# A nanobody against a bacterial ASCH domain

The starting design was a 124-residue nanobody with no settled position on its target, a bacterial ASCH domain-containing protein. All structures and binding outcomes here were computed, and none came from an experiment.

Target sequence: MDHGPDAMIALSIRQPYIELILRGIKKIEYRTRPTRRRERVYLYASTILADDPQSWAHLGLDPDELTRGRLVGTVEIVDCTGAPGDYQWRLARPERLAQPIRPLKRPQPMFFYPF

Starting nanobody: QVQLVESGGSLVQPGGSLRLSCAASGRTSSIDVMGWFRQAPGKEREFVAAIISLDGVINYADSAKGRFTLSRDNTKNTVYLQMNSLKPDDTAVYYCAAIDFNTLGSPGGPLTYWGQGTQVTVSS

The predicted pose of the binder on its target:
Amino acid sequence: MDHGPDAMIALSIRQPYIELILRGIKKIEYRTRPTRRRERVYLYASTILADDPQSWAHLGLDPDELTRGRLVGTVEIVDCTGAPGDYQWRLARPERLAQPIRPLKRPQPMFFYPF
Amino acid sequence: QVQLVESGGSLVQPGGSLRLSCAASGRTSSIDVMGWFRQAPGKEREFVAAIISLDGVINYADSAKGRFTLSRDNTKNTVYLQMNSLKPDDTAVYYCAAIDFNTLGSPGGPLTYWGQGTQVTVSS
Repeated sequence: MDHGPDAMIALSIRQPYIELILRGIKKIEYRTRPTRRRERVYLYASTILADDPQSWAHLGLDPDELTRGRLVGTVEIVDCTGAPGDYQWRLARPERLAQPIRPLKRPQPMFFYPF
Repeated sequence: QVQLVESGGSLVQPGGSLRLSCAASGRTSSIDVMGWFRQAPGKEREFVAAIISLDGVINYADSAKGRFTLSRDNTKNTVYLQMNSLKPDDTAVYYCAAIDFNTLGSPGGPLTYWGQGTQVTVSS
């Protein structure tokens, strides 16, 4: 039952980008591939951080204090625009989970079913 | 497209004060963060202070806390950096920066707009 018809898929994203999404600051996720998904997805915080910790200082974020390796929230994918190699996935209505959840299935770099 | 113009840099004695200004023009509605960085001769550019447009939260580098105050005039798209108790170590070119986080993760990286810089020199 990796992904029944009602299963919610997870989207894997590096910190601090997920925190910015949850705060409503980041509304566009850049990807090289399009998506036809128009649904609410889990936000899975990758165990790999975004590359430059000094760039985080202006956001007041400490990488060591941000949750990683867990599902931390949900968001709706509401649009996808762009061209091959450069797609903008528009995100809306972020919701933070009351508690981070460990996925039961092995995370993947983009989409995966966590349960 | 955003243009940033800094002003207020000057020569000042240790213990003195300066107020820097940065006025933004152009597509200012796309700015998510506005603030100040500085670069001393022979050093890497470092963060000083910034304000997040969405919630007005202000973040300071440790070197700025207690001495520098960032403020914003939303009606003028202008941020101010009030610098008190200046020390020779504060000598640097101060750059205004504006960041559009909706371009974060794009192929060219996030769009960060920089001003030309204003020189602050603290010496006796």

Numbering runs sequentially along each chain and follows no antibody scheme. Each variant was made from, and compared with, the best design up to that point, called the parent sequence.

## The middle of CDR3, with CDR2

When Asn102 to Trp was modeled in the binder's CDR3, the complex was destabilized. A small amide had become a bulky indole, but neither design docked convincingly, so no contact could explain the loss.

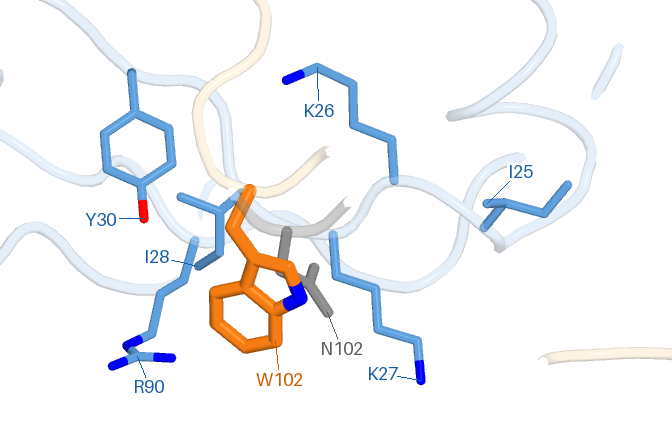
Asn102 to Trp, with the old side chain gray, the new one orange, and target residues including Lys26, Ile28 and Tyr30 blue. Throughout, dashed lines are the polar contacts of just the one model drawn; the discussion ignores those that don't recur across predictions.

Leu104 to Val, in the same loop, gave a loss in predicted affinity. Valine is shorter and branches nearer the backbone, but without a reliable placement the cause stayed open.

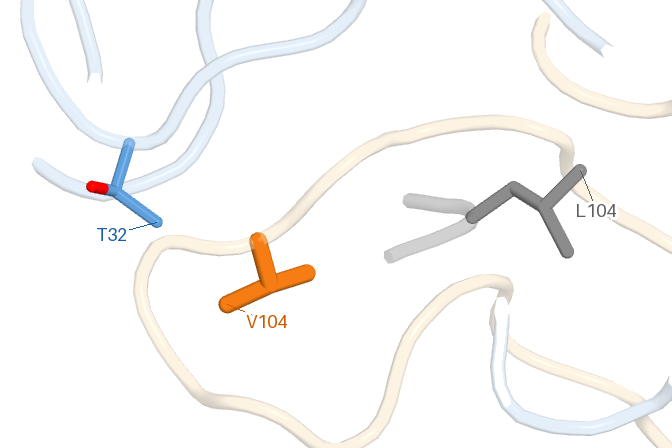
Leu104 to Val near target Thr32, with the old binder superposed on the new pose.

With Asn59 to Leu in CDR2 and Asn102 to Val in CDR3, predicted binding got worse. Exchanging two amides for hydrophobic groups left the nanobody still without a definite site.

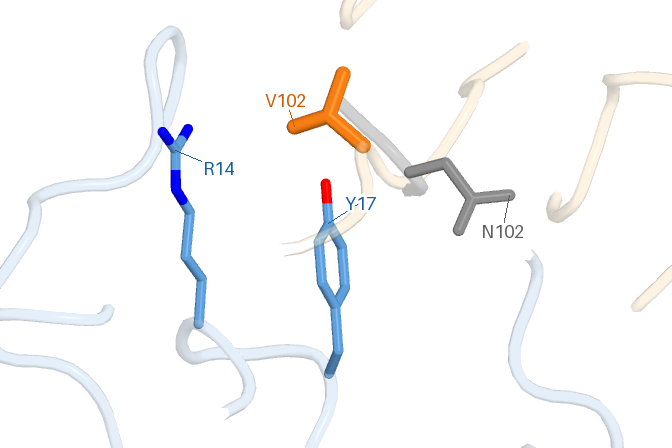
Asn102 to Val near target Arg14 and Tyr17, with the old binder superposed on the new pose.

The variant pairing Leu54 to Tyr in CDR2 with Asn102 to Glu was computed to be destabilizing. Its position was also uncertain, and the effects of the ring and the negative charge could not be separated.

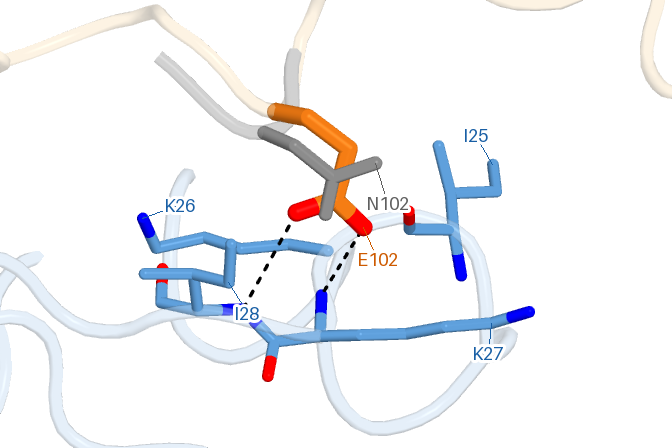
Asn102 to Glu beside target Ile25, Lys26, Lys27 and Ile28.

Against the parent sequence, Thr103 to Ser in CDR3 had the predicted advantage and was carried forward. Removing one methyl group produced a credible pose, in which Ser103 only grazed target Tyr30. So light a contact hardly explained the gain; perhaps the unbranched residue let the loop settle more easily.

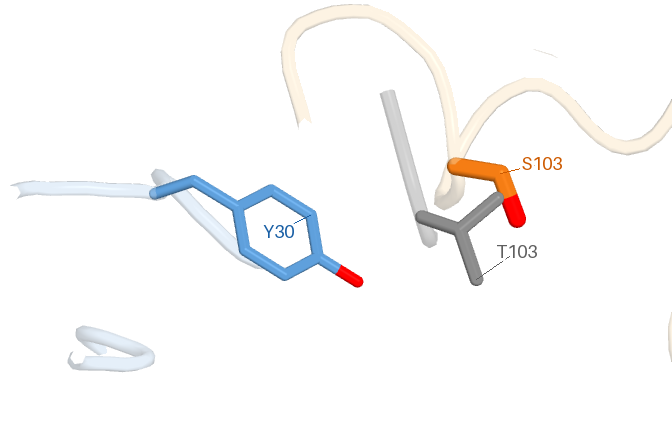
Thr103 to Ser beside target Tyr30.

For Asn59 to Glu with Ser103 to Lys, the prediction was a large loss of affinity. Binder Asn59 had rested against target Leu59, with Ser103 at the edge of target Tyr30, and the variant lost its defined placement. Either new charge, or the length of lysine, could have been responsible.

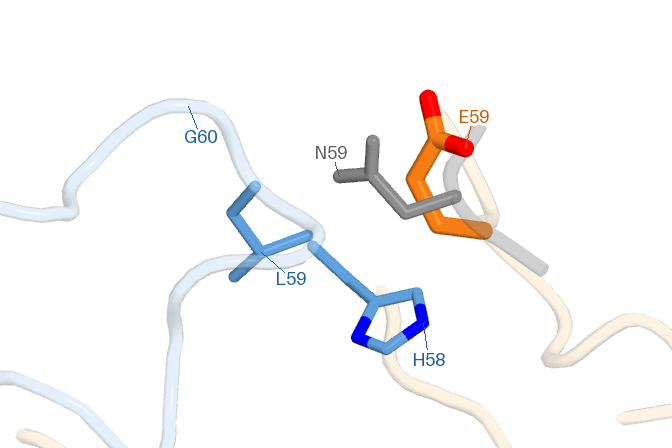
Binder Asn59 to Glu near target His58, Leu59 and Gly60.

When Asn102 to Thr and Gly105 to Arg were modeled together, the complex was destabilized. Asn102 had hydrogen-bonded to the backbone of target Lys27, while Gly105 had brushed target Tyr17. The variant could not be placed reliably. Threonine may have fallen short of that backbone, or arginine may have crowded the loop.

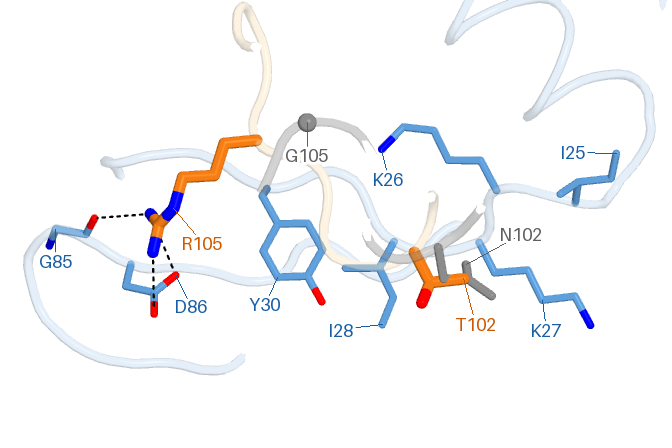
Asn102 to Thr and Gly105 to Arg, with target residues including Lys27, Tyr30 and Asp86.

Val57 to Arg in CDR2, combined with Leu104 to Lys, gave a large gain in predicted affinity, and both entered the parent sequence. The nanobody now sat differently. Leu104 had leaned on target Tyr17, whereas Lys104 lay against target Tyr30, a reasonable partner for its methylene chain. Val57 had lacked a consistent partner, and Arg57 ended up near target Arg23, a pairing of like charges with no obvious benefit. The new arrangement may have mattered most, but neither substitution was tested alone.

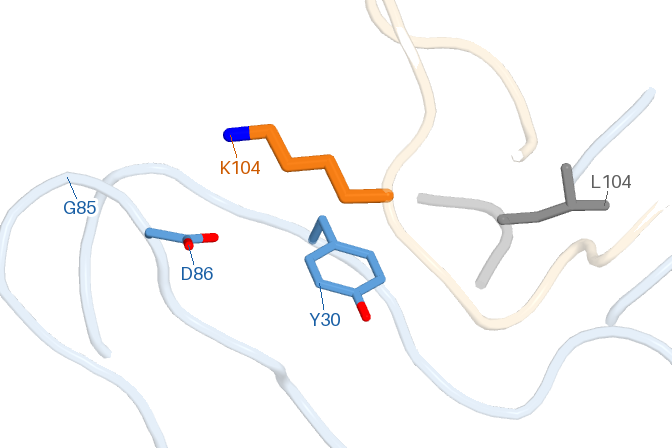
Leu104 to Lys near target Tyr30, Gly85 and Asp86, with the old binder superposed on the new pose.

## Position 101 and the target's hydrophobic patch

With Phe101 to Asn in CDR3, predicted binding weakened. The phenyl ring had nestled among target Tyr17, Leu20, Ser55 and Leu59. In a changed pose, Asn101 instead touched target Lys26 and Tyr30, and its backbone hydrogen-bonded to Lys26. A small polar residue apparently could not replace the ring on that largely hydrophobic surface.

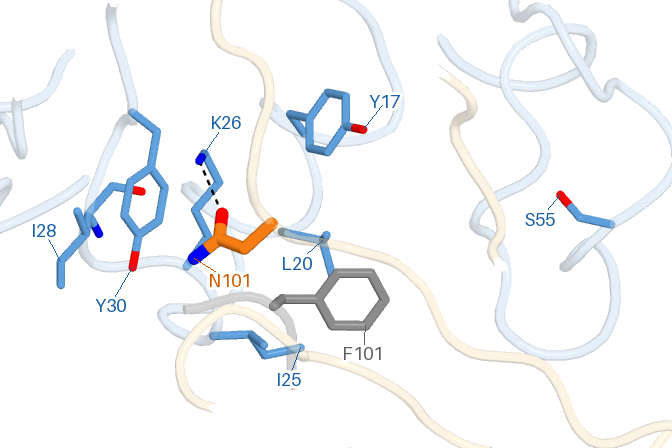
Phe101 to Asn, with target residues including Tyr17, Leu20, Lys26 and Tyr30.

Phe101 to Ile was about neutral for predicted binding and was not kept. Ile101 retained target Leu20 and exchanged the ring's other partners for Ile25 and Lys26. Binder Ile52 gained packing against target Ile25, while binder Trp114 lost target Gln54. This suggested that an aliphatic side chain could serve about as well as phenylalanine.

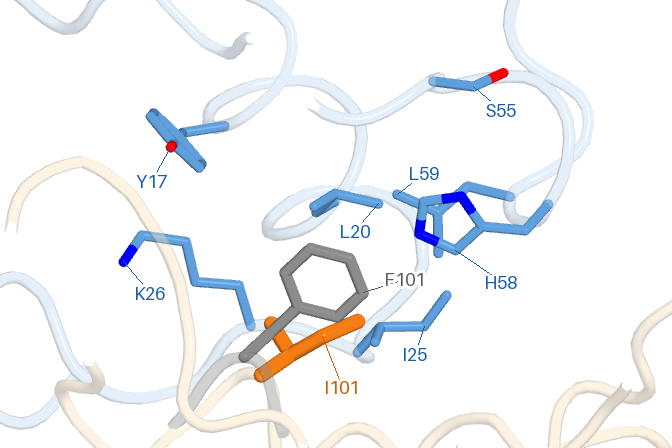
Phe101 to Ile, with target residues including Leu20, Ile25, Lys26 and Leu59.

## The CDR2 face and the CDR3 contacts

Comparing Ile52 to His in CDR2 with the parent sequence, the prediction favored the parent by a wide margin. Ile52 had only skimmed target Ile25 and Leu59. His52 pressed against target His58 and hydrogen-bonded to both its side chain and its backbone. Meanwhile binder Ala50 lost His58, and binder Phe101 gained it while losing target Tyr17. The new hydrogen bonds may not have repaid the cost of desolvating a polar ring and rearranging its neighbors.

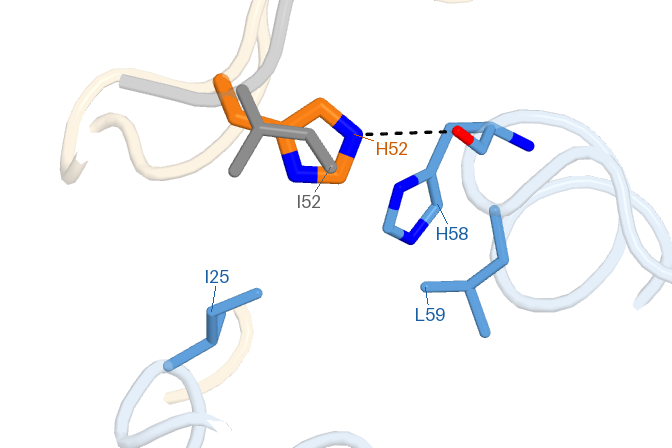
Ile52 to His beside target Ile25, His58 and Leu59.

For Lys104 to Trp, the predicted outcome was a steep loss of affinity. Lysine had lain along target Tyr30, and with tryptophan no dependable pose remained. The rigid indole may not have fitted where a flexible chain had, and the missing charge may also have counted.

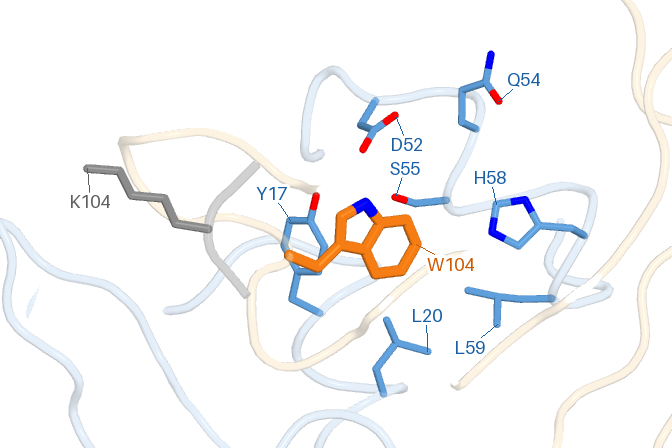
Lys104 to Trp superposed on the parent's pose, with target residues including Tyr17, Gln54 and His58.

When Asn102 to Trp and Pro110 to Asn were modeled together in CDR3, the complex was strongly destabilized. Asn102 had hydrogen-bonded to the backbone of target Ile25, Lys27 and Ile28, touched Lys26 and Ile28, and bonded through its own backbone to Tyr30. Pro110 had rested on target Asp52. The variant had no clear placement. Tryptophan cannot reproduce an amide's pattern of donors and acceptor, which was a plausible cause, although losing the rigid proline could have contributed.

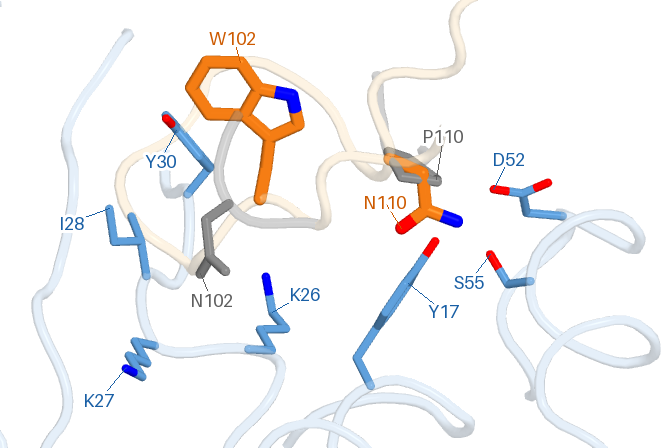
Asn102 to Trp and Pro110 to Asn superposed on the parent's pose, with target residues including Lys27, Ile28, Tyr30 and Asp52.

Ile52 to Leu with Asn59 to Thr, both in CDR2, brought a large loss in computed affinity. Leu52 kept only the faint contact with target Leu59. Thr59 still met target Gly60 but lacked asparagine's hydrogen bond to the backbone of target His58. Further off, binder Phe101 lost target Tyr17 and Ser55, while the Lys104 backbone gained a bond to target Tyr30. Two conservative substitutions had thus reached into CDR3, though their separate shares were unknown.

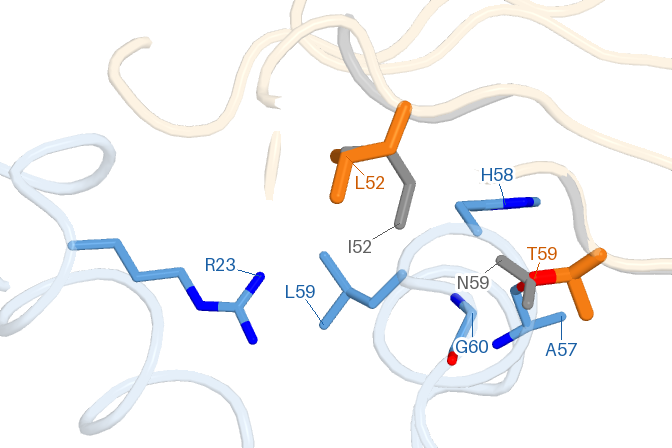
Ile52 to Leu and Asn59 to Thr near target His58, Leu59 and Gly60, with the old binder superposed on the new pose.

## CDR3 at the target helices

With Phe101 to Tyr, predicted binding improved, and this variant became the parent sequence. The ring kept target Tyr17, Leu20 and Leu59, traded Ser55 for Ile25, and added a hydrogen bond to His58. Binder Ile52 also closed on target Ile25, while binder Val33 lost His58. Taken with the asparagine and isoleucine variants, this suggested that the site needed hydrophobic bulk and could use a polar tip as long as that bulk remained.

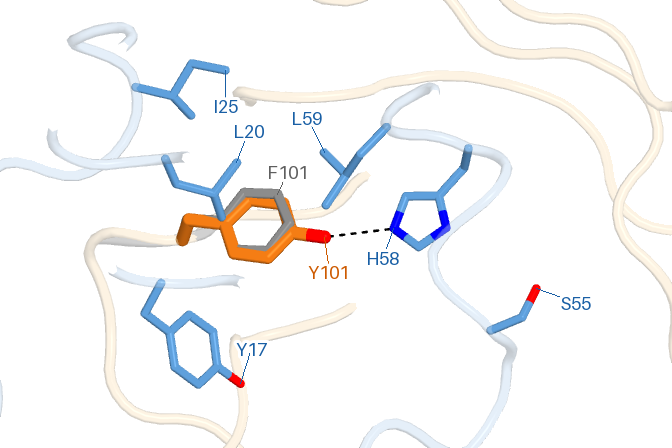
Phe101 to Tyr among target Tyr17, Leu20, Ile25, Ser55, His58 and Leu59.

## CDR1 and the later part of CDR3

Ser29 to Gly in CDR1 with Pro107 to Ser in CDR3 was roughly neutral for predicted binding and was not adopted. Neither position engaged the target consistently, before or after. A hydrogen bond from the backbone of binder Gly108 to target Tyr17 disappeared without evident net cost.

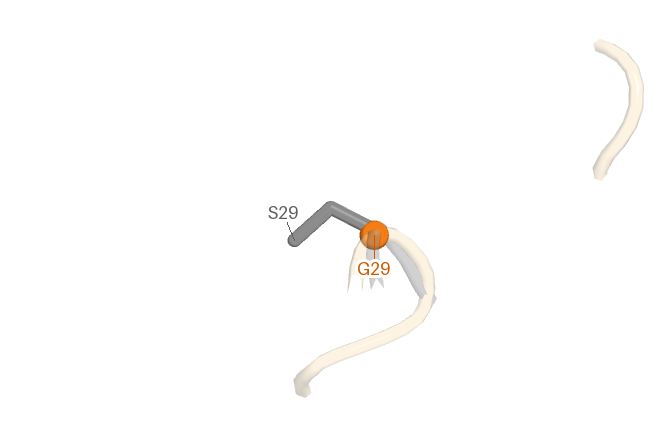
Ser29 to Gly, with no target residue close enough to be drawn.

## The whole interface

The best design carried Val57 to Arg, Phe101 to Tyr, Thr103 to Ser and Leu104 to Lys. Its predicted binding was far better than the starting design's, and its modeled interface was well defined.

Final nanobody: QVQLVESGGSLVQPGGSLRLSCAASGRTSSIDVMGWFRQAPGKEREFVAAIISLDGRINYADSAKGRFTLSRDNTKNTVYLQMNSLKPDDTAVYYCAAIDYNSKGSPGGPLTYWGQGTQVTVSS

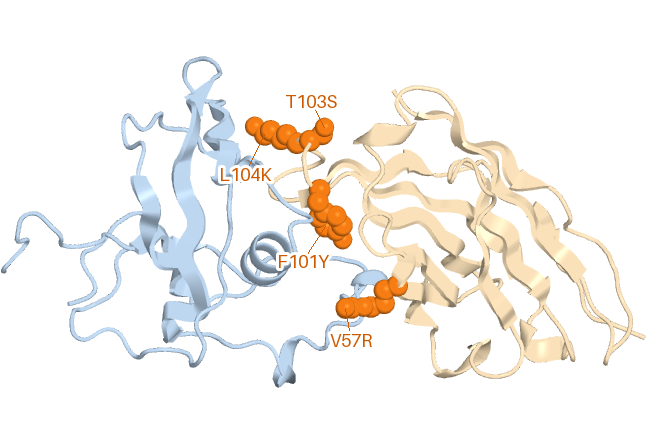
The final complex, with the target pale blue, the binder pale orange and the side chains that differ from the start as orange spheres.

The predictions favored an interface built around three CDR3 positions. Position 101 did best with tyrosine, which covered target Tyr17, Leu20, Ile25 and Leu59 while bonding to His58. Position 102 suited asparagine, whose amide engaged the target backbone at Ile25, Lys27 and Ile28. Every variant replacing it fared worse, though most carried a second substitution. Position 104 suited lysine, which in the final model lay on target Tyr30 and formed a salt bridge with Asp86, although its gain came jointly with Arg57. Between them, serine was preferred to threonine at 103.

A second cluster surrounded target His58, using binder Phe37, Phe47, Ala50, Asn59 and Ile99, of which only Asn59 was varied. Here the predictions favored keeping that amide for its bond to the target backbone, along with isoleucine at nearby position 52. They argued against tryptophan at 102 or 104, a small polar residue at 101, and histidine at 52, even though that histidine made new hydrogen bonds.